The target was a phosphopantetheine-binding protein from an unclassified Streptomyces, possibly a single domain of it: MSEPATNTAAHASAPLTRETLLTDIAEVLDEDPGNIGWDDDLLDVGLDSIRLMHLTVRWRAAGVDIALLDLATETTPGAWWDLIQAADGHRQEATTPPTP

The starting binder was a nanobody (VHH): EVQLVESGGGLVQAGDSLRLSCTASGRTSDIFAAAWFRQAPGKEREFVSVIILVFGVTDYADSVRGRFSISADSAKNTVYLQMNSLKPEDTAVYYCAVSTSKYMGDTDLPSTYDHWGQGTQVTVSS

Here is the predicted structure of the unmutated complex.
């Protein structure tokens, strides 16, 4: 028997890029993605527990192995990107083009 | 500038419940997160539970998950640890800790927390 869907979902689509991360955050905050800086404290942009929960649920449904606590401890897009990459470890490298 | 006082420890029998309190004073508006750690004799201080106050988000060490519950009462500047189904291996000095930084890092590490209480003893006899 193969591993559960979380392994397959985390691998299948490199489901978050830096751009789609910001788009998802902006959508939940009812903001323009262009107005959200990589190092902005999302608490200052209107992040609260409900919006944080919505993002966690969305990303876990897409196969990103993160927990609500992980997102709650440092609330910048950059910190979240690092946490998401660490949780998925091996998958982000598939999009790096090393070609000569 | 932040002082923490734990209370509620004591001697109980296995299977009993106990509730710890941690009351903060001083510049309490700066507190971002509160945690409980414990230390048995001869062992390293270990993480028990954390609450991120602004979100009400909690987490627990695997050894206590399902038995312990952390909560906060902001009006009283107090954090609680409800400990149910206590086991002899829960015997330790329990410490309350807080972080005044939104950029905490790893919540399991004692170095993440910048203010600590003096501890309260919990002893669980078999």
């Amino acid at each position: 028997m193969s591993e559960p869907a979380t392994n397959t979902a985390a691998h299948a689509s490199a489901p978050l890029t830096r751009e789609t991360l910001l788009t998802d955050i902006a959508e939940v905050l009812d903001e323009d993605p262009g107005n959200i800086g990589w190092d902005d404290d999302l608490l200052d942009v209107g992040l609260d527990s409900i919006r944080l929960m919505h993002l966690t649920v969305r990303w876990r449904a897409a196969g990103v192995d993160i927990a609500l606590l992980d997102l709650a401890t440092e609330t910048t897009p950059g910190a979240w990107w690092d946490l998401i990459q660490a949780a998925d470890g091996h998958r982000q490298e598939a999009t790096t083009p090393p070609t000569p | 500038e932040v002082q923490l006082v734990e209370s509620g420890g004591g001697l109980v029998q296995a299977g009993d419940s106990l509730r710890l309190s941690c009351t903060a004073s001083g510049r309490t508006s700066d507190i971002f997160a509160a945690a409980w750690f414990r230390q048995a004799p001869g062992k390293e201080r270990e993480f028990v539970s954390v609450i991120i106050l602004v979100f009400g988000v909690t987490d627990y060490a695997d050894s206590v998950r399902g038995r312990f519950s952390i909560s906060a009462d902001s009006a009283k500047n107090t954090v609680y640890l409800q400990m149910n189904s206590l086991k002899p291996e829960d015997t330790a000095v329990y410490y309350c800790a807080v972080s005044t930084s939104k950029y905490m890092g790893d919540t399991d590490l004692p170095s993440t927390y910048d203010h600590w209480g003096q501890g309260t003893q919990v002893t669980v006899s078999s």

With each chain numbered sequentially, the site comprised the target's helical residues L43, D44, S49, L52, L68, L69, A72 and T73 and its loop residues D41, L47, D48, E74 and T75. The binder met it mainly through CDR2, while K102 in CDR3 formed a salt bridge with the target's D41.

All structures and binding effects here were computed, not measured. Each mutant was built from, and compared with, the best design so far, called the incumbent.

On a quick pass, V54I with D59T seemed to hurt predicted binding. In CDR2, V54 had rested against the target's L43, and D59 against its L69. Isoleucine added bulk and threonine replaced an acid with a neutral, branched side chain, but the mutant could not be placed reliably, so neither change could be singled out.

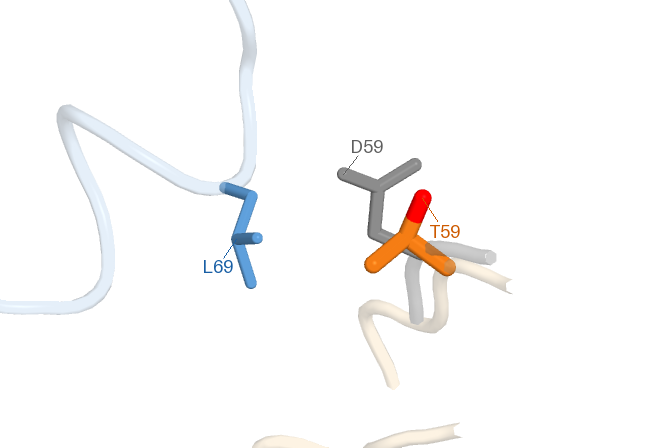
D59T beside the target's L69, with the old side chain gray, the new one orange and target residues blue, as in the other close-ups. Each close-up shows one of several predicted models, with close polar atoms joined by dashes; the discussion ignores those that don't recur across predictions.

The binder bearing M104N and G105R was predicted to outperform the incumbent. In CDR3, position 104 only grazed the target's T73 and E74, before and after. G105 had hardly reached E74, whereas R105 formed a salt bridge with it and packed against both it and the target's L83. Pairing a long cation with an acid was the likeliest source of the gain, though it was not tested alone. Both mutations were carried forward.

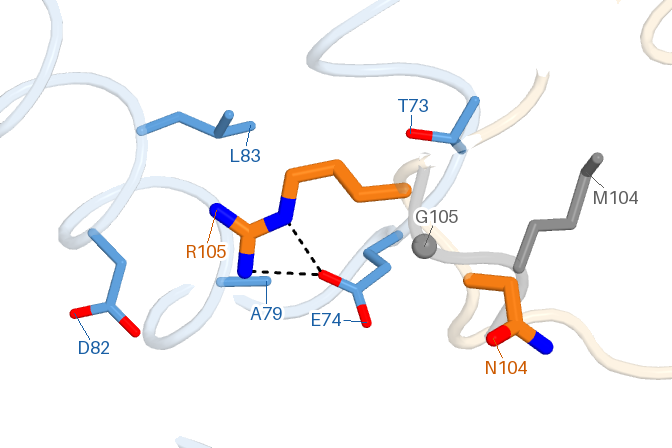
G105R and M104N with the target's T73, E74, A79, D82 and L83.

If V57S and N104Q were made, binding was expected to be far poorer. V57 in CDR2 had covered the target's L68, L69 and A72, a nonpolar patch ill suited to a small hydroxyl side chain, while N104 had only brushed T73 and E74. No dependable complex emerged, but the old contacts made the serine the stronger suspect.

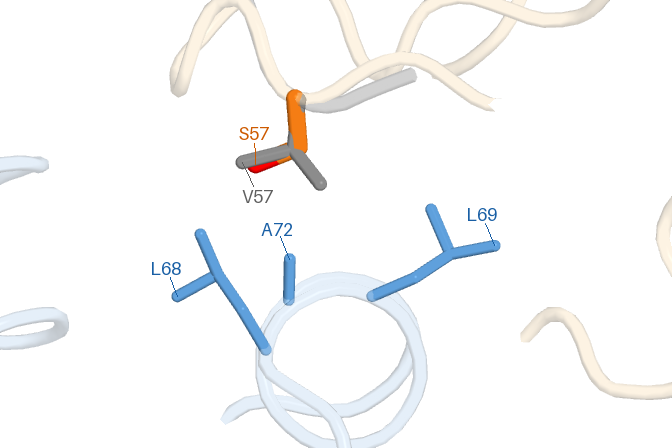
V57S with the target's L68, L69 and A72.

With N104A and D106R installed, the model gave a roughly equivalent binder. A104 made a backbone-to-backbone hydrogen bond with the target's T73, which the asparagine had merely skimmed. Neighboring position 106 had no lasting target contact with either charge, so this arginine found no partner. The incumbent stayed.

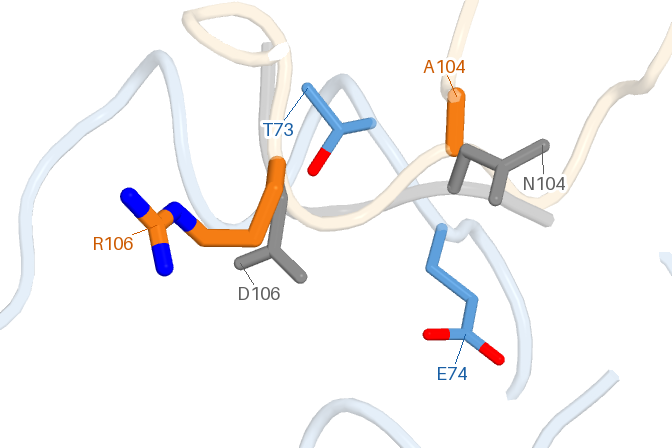
N104A and D106R with the target's T73 and E74.

For F32Y with I52T, the computed call was far worse. F32 in CDR1 had leaned on the target's T73, and I52 in CDR2 on its L69, A72 and T73. Both mutations brought a hydroxyl into a largely nonpolar contact, and threonine also took away bulk. Either might have been costly, and the mutant's position was too uncertain to tell.

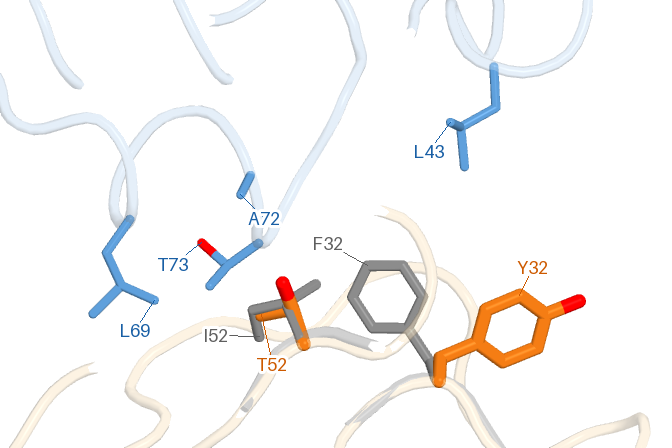
I52T and F32Y laid onto the earlier design's pose, with the target's L43, L69, A72 and T73.

A first look at F32S with F55W suggested severe harm to predicted binding, and left no trustworthy pose. The ring of F55 in CDR2 had sat among the target's L43, L47, D48, S49, L52, A72 and T75. Tryptophan may have been too large for that space, although serine simultaneously removed the ring that the binder had laid against T73.

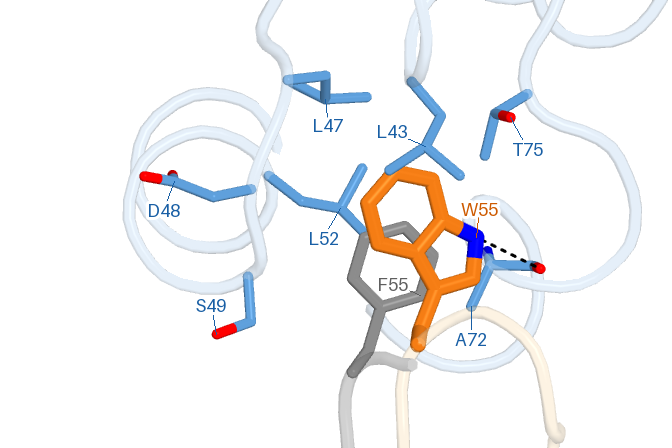
F55W with the target's L43, L47, D48, S49, L52, A72 and T75.

The binder bearing V54L and K102H fell far below the incumbent in the prediction. Leucine enlarged the side chain facing the target's L43. Histidine, shorter than lysine and mostly neutral, was a poor candidate to sustain the salt bridge with the target's D41. Without a credible complex, both explanations remained inferences.

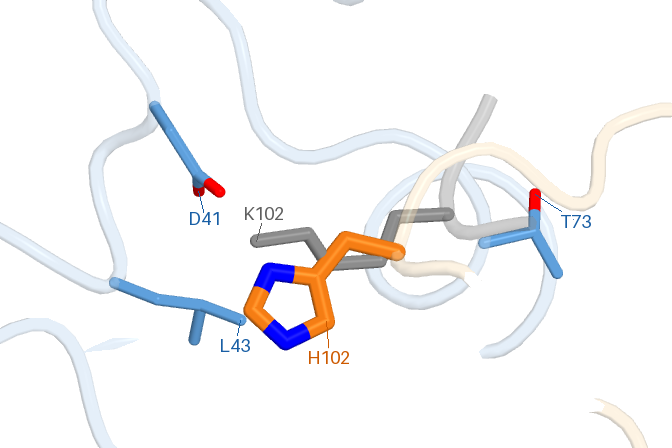
K102H with the target's D41, L43 and T73.

If V50A and D59N were made, binding was likely to be much poorer, and again the model settled on no pose. In CDR2, V50 had by now only fringed the target's L69, while D59 packed against it. Those modest contacts did not explain so large a loss; the two residues may also have helped to shape the binder itself.

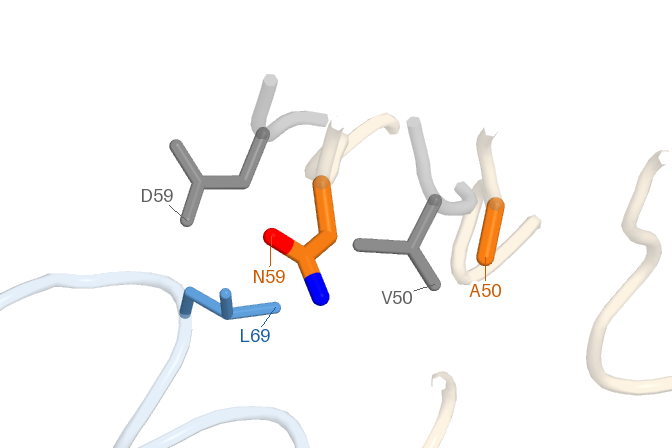
D59N and V50A with the target's L69.

With F32L and T107V installed, the binder was predicted to be inferior. F32 and the CDR3 residue T107 had both lain against the target's T73. Leucine gave up the flat ring, and valine kept the shape of threonine without its hydroxyl. Nonpolar character alone appeared insufficient, though no reliable structure showed why.

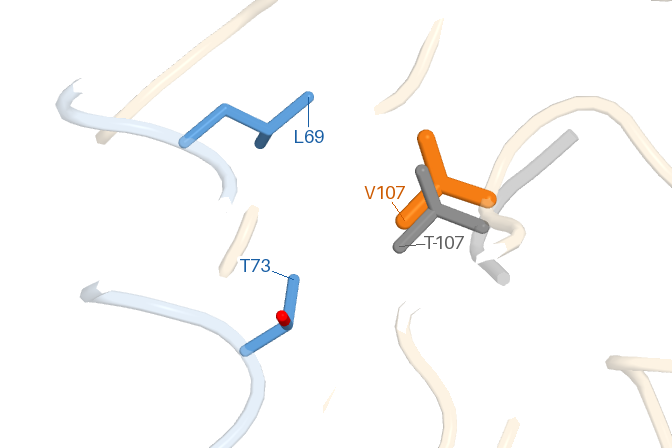
T107V with the target's L69 and T73.

For F32L with F55I, the predicted verdict was far worse, with no convincing placement on the target. Since the previous mutant shared F32L and lost less, F55I appeared more damaging than T107V. A shorter, branched side chain probably could not span the target's surface from L43 and L52 to A72 and T75 as phenylalanine had.

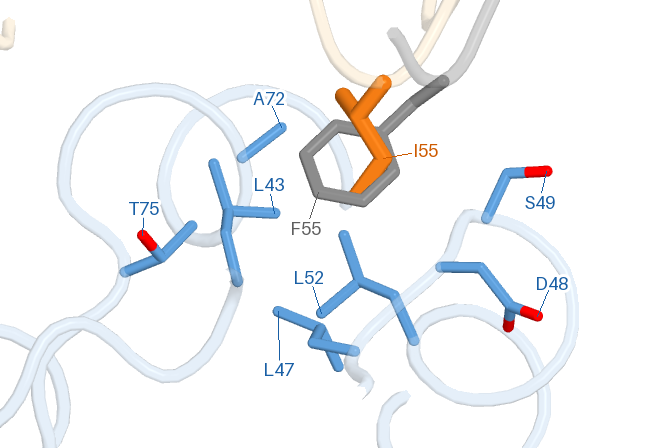
F55I with the target's L43, L47, D48, S49, L52, A72 and T75.

On a quick pass, K102R with Y103V seemed to help modelled binding. Lysine had bridged only to the target's D41; arginine packed against D41 and bridged to both it and D44, as its broad charged tip would allow. V103 kept tyrosine's contact with the target's E74. Elsewhere, the binder's N104 gained a backbone hydrogen bond with T73, and its R105 slipped off L83. The added salt bridge was a plausible but unisolated cause, and the pair joined the incumbent.

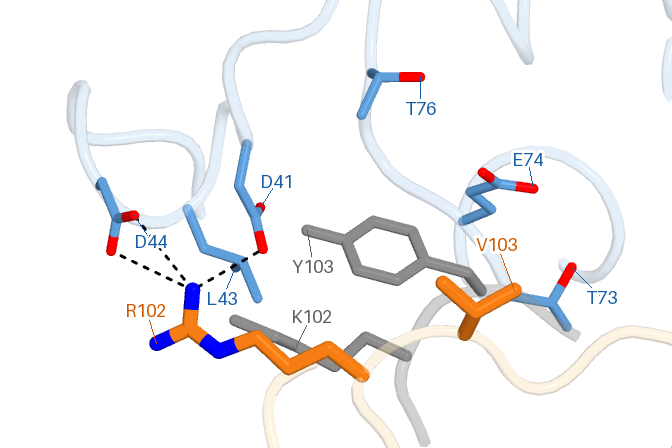
K102R and Y103V with the target's D41, L43, D44, T73, E74 and T76.

The binder bearing V103A and R105L underperformed the incumbent in the model. Alanine no longer held contact with the target's E74, and leucine traded the salt bridge with E74 for packing on T73. The binder's R102 also lost D44, and its N104 lost the backbone bond, although F32 gained contact with T73. Releasing E74 appeared to loosen the neighboring stretch of CDR3.

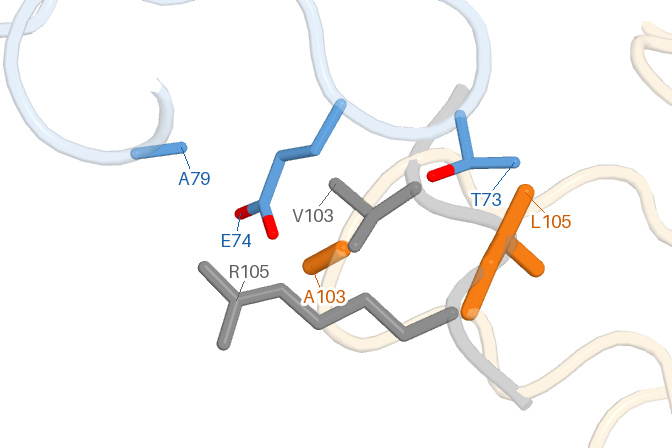
R105L and V103A with the target's T73, E74 and A79.

If R102H and T107S were made, binding was expected to be far poorer. Histidine offered a hydrogen bond to the target's D41 in place of salt bridges to D41 and D44. Position 107, only lightly touching the target's L69 and T73, kept just the touch on T73. As with K102H, the loss of a long cation seemed the larger problem.

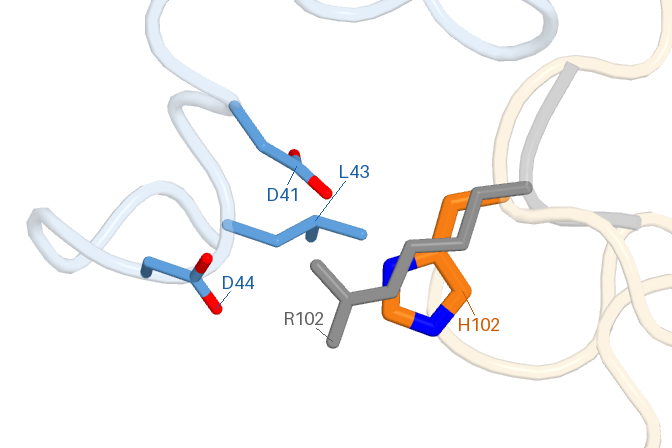
R102H with the target's D41, L43 and D44.

With V57D and V103Y installed, the prediction was a greatly inferior binder with no settled pose. Tyrosine had packed against the target's E74 in earlier incumbents, so suspicion fell on the aspartate. It would have put a charge against the target's L68, L69 and A72, which offered nothing to compensate for its loss of water.

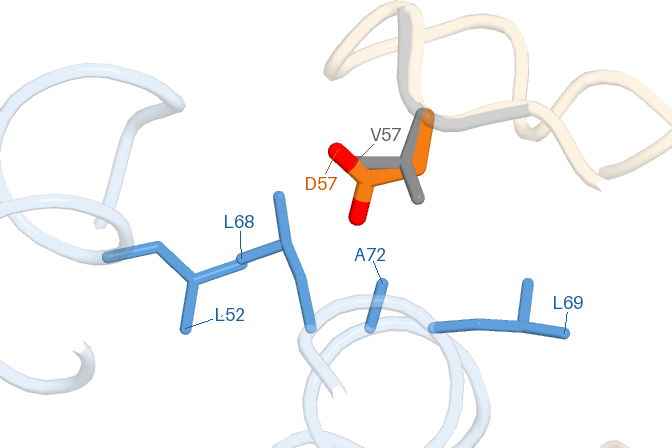
V57D laid onto the earlier design's pose, with the target's L52, L68, L69 and A72.

For I52V with T107V, the computed call was worse. Valine, a carbon smaller than isoleucine, only just reached the target's L69 and A72, where I52 had packed. Position 107 stayed marginally in touch with L69 and T73. The thinner packing suggested that position 52 needed its full length, although T107V had also featured in an earlier loss.

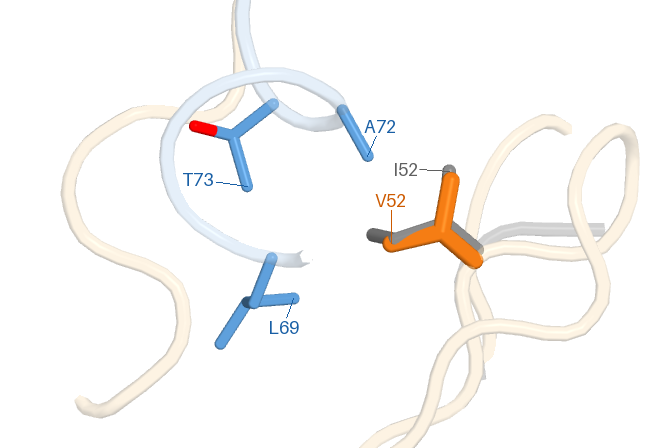
I52V with the target's L69, A72 and T73.

At first look, A33G with N104M seemed to help predicted binding. The restored methionine kept the backbone hydrogen bond with the target's T73 and now packed against that residue too, while the binder's R102 gained contact with L43. Position 33 in CDR1 had no persistent target contact before or after, so any effect of glycine was presumably indirect. Methionine had only grazed T73 earlier, suggesting that its value depended on its surroundings. Both mutations were kept.

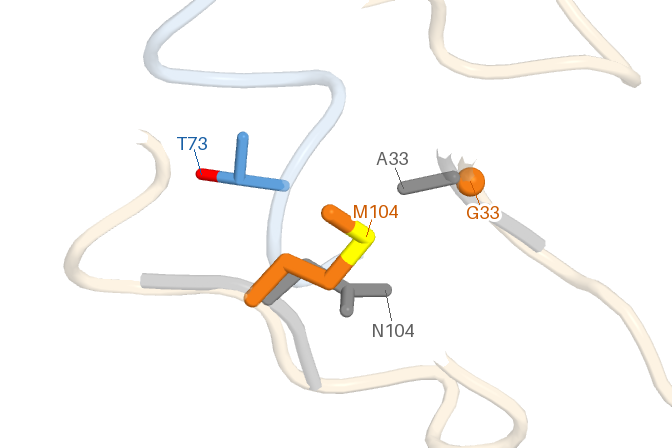
N104M and A33G with the target's T73.

The binder bearing D59S and R102E was predicted to trail the incumbent badly, and could not be docked with confidence. Glutamate put a negative charge where arginine had packed on the target's D41 and L43 and paired with D41 and D44, making repulsion likely. Serine also shortened the side chain that had met the target's L69, and may have shared the blame.

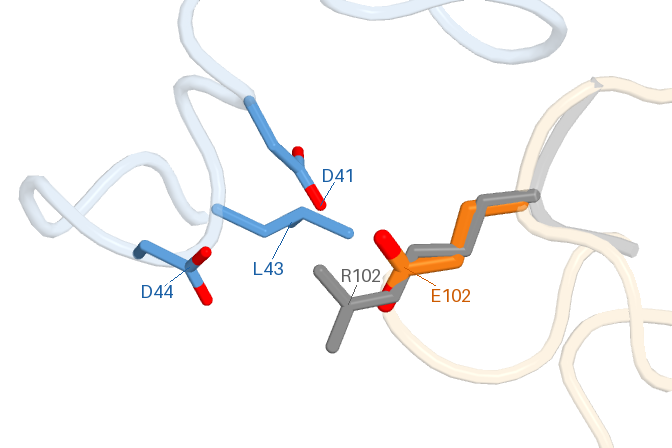
R102E with the target's D41, L43 and D44.

If D106N and P110L were made, binding was likely to be comparable. Neither CDR3 position engaged the target steadily, before or after, which probably explained why removing a charge and a proline mattered so little. The incumbent was retained.

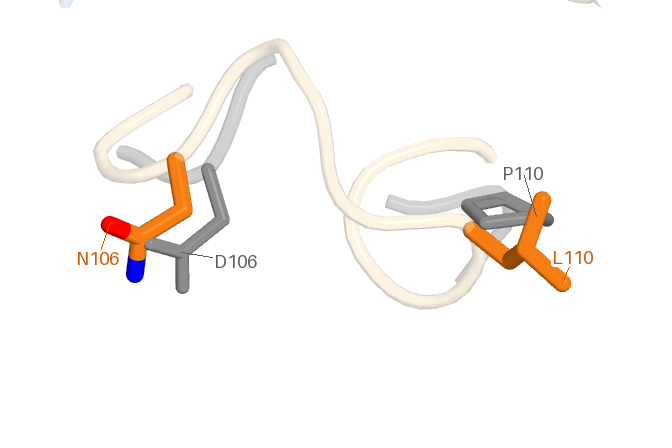
D106N and P110L, with no target residue near enough to draw.

With D106N and T112V installed, the binder was again predicted to be equivalent. T112 in CDR3, like D106, stood clear of the interface, and its replacement did too. Neither mutation was adopted.

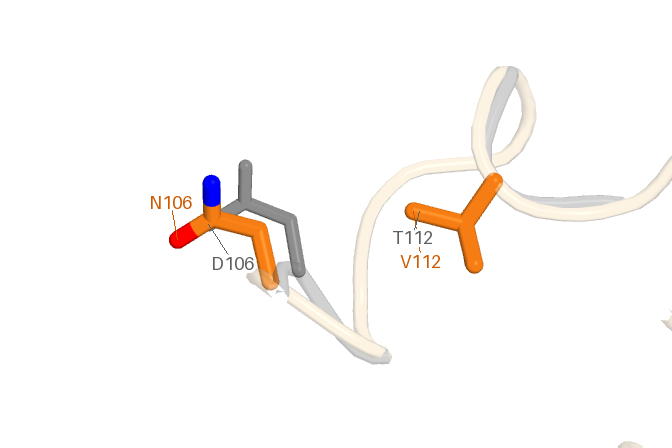
D106N and T112V, with no target residue close enough to show.

The best design overall carried A33G, K102R, Y103V and G105R, with position 104 back at methionine: EVQLVESGGGLVQAGDSLRLSCTASGRTSDIFGAAWFRQAPGKEREFVSVIILVFGVTDYADSVRGRFSISADSAKNTVYLQMNSLKPEDTAVYYCAVSTSRVMRDTDLPSTYDHWGQGTQVTVSS

Its predicted binding was far better than that of the starting nanobody, although the modelled interface earned only moderate confidence.

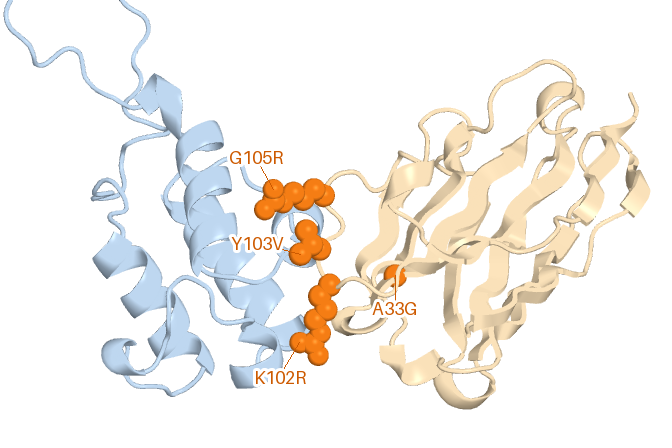
The whole final complex, with the target pale blue, the binder pale orange and side chains that differ from the start as orange spheres.

Taken together, the predictions favored a closely fitted nonpolar CDR2 alongside a cationic CDR3, with the caution that every mutation was tested in a pair. In CDR2, they favored phenylalanine at 55 among the target's L43, L47, L52 and A72, isoleucine at 52 and valine at 57 over the L69 and A72 patch, and valine at 54 against L43. The binder's F32, finally also against L43, and D59, against L69, were best left alone. In CDR3, they favored arginine at 102 for the target's D41 and D44, arginine at 105 and a side chain larger than alanine at 103 for E74, and methionine at 104, meeting T73 with both backbone and side chain.

The changes to avoid, by the same predictions, were polar or smaller residues at 52 and 57, bulkier ones at 54, tryptophan or isoleucine at 55, and loss of positive charge at 102 or 105. Positions 106, 110 and 112 tolerated the substitutions tried but offered no computed gain, and added positive charge appeared useful only where it reached one of the target's acids.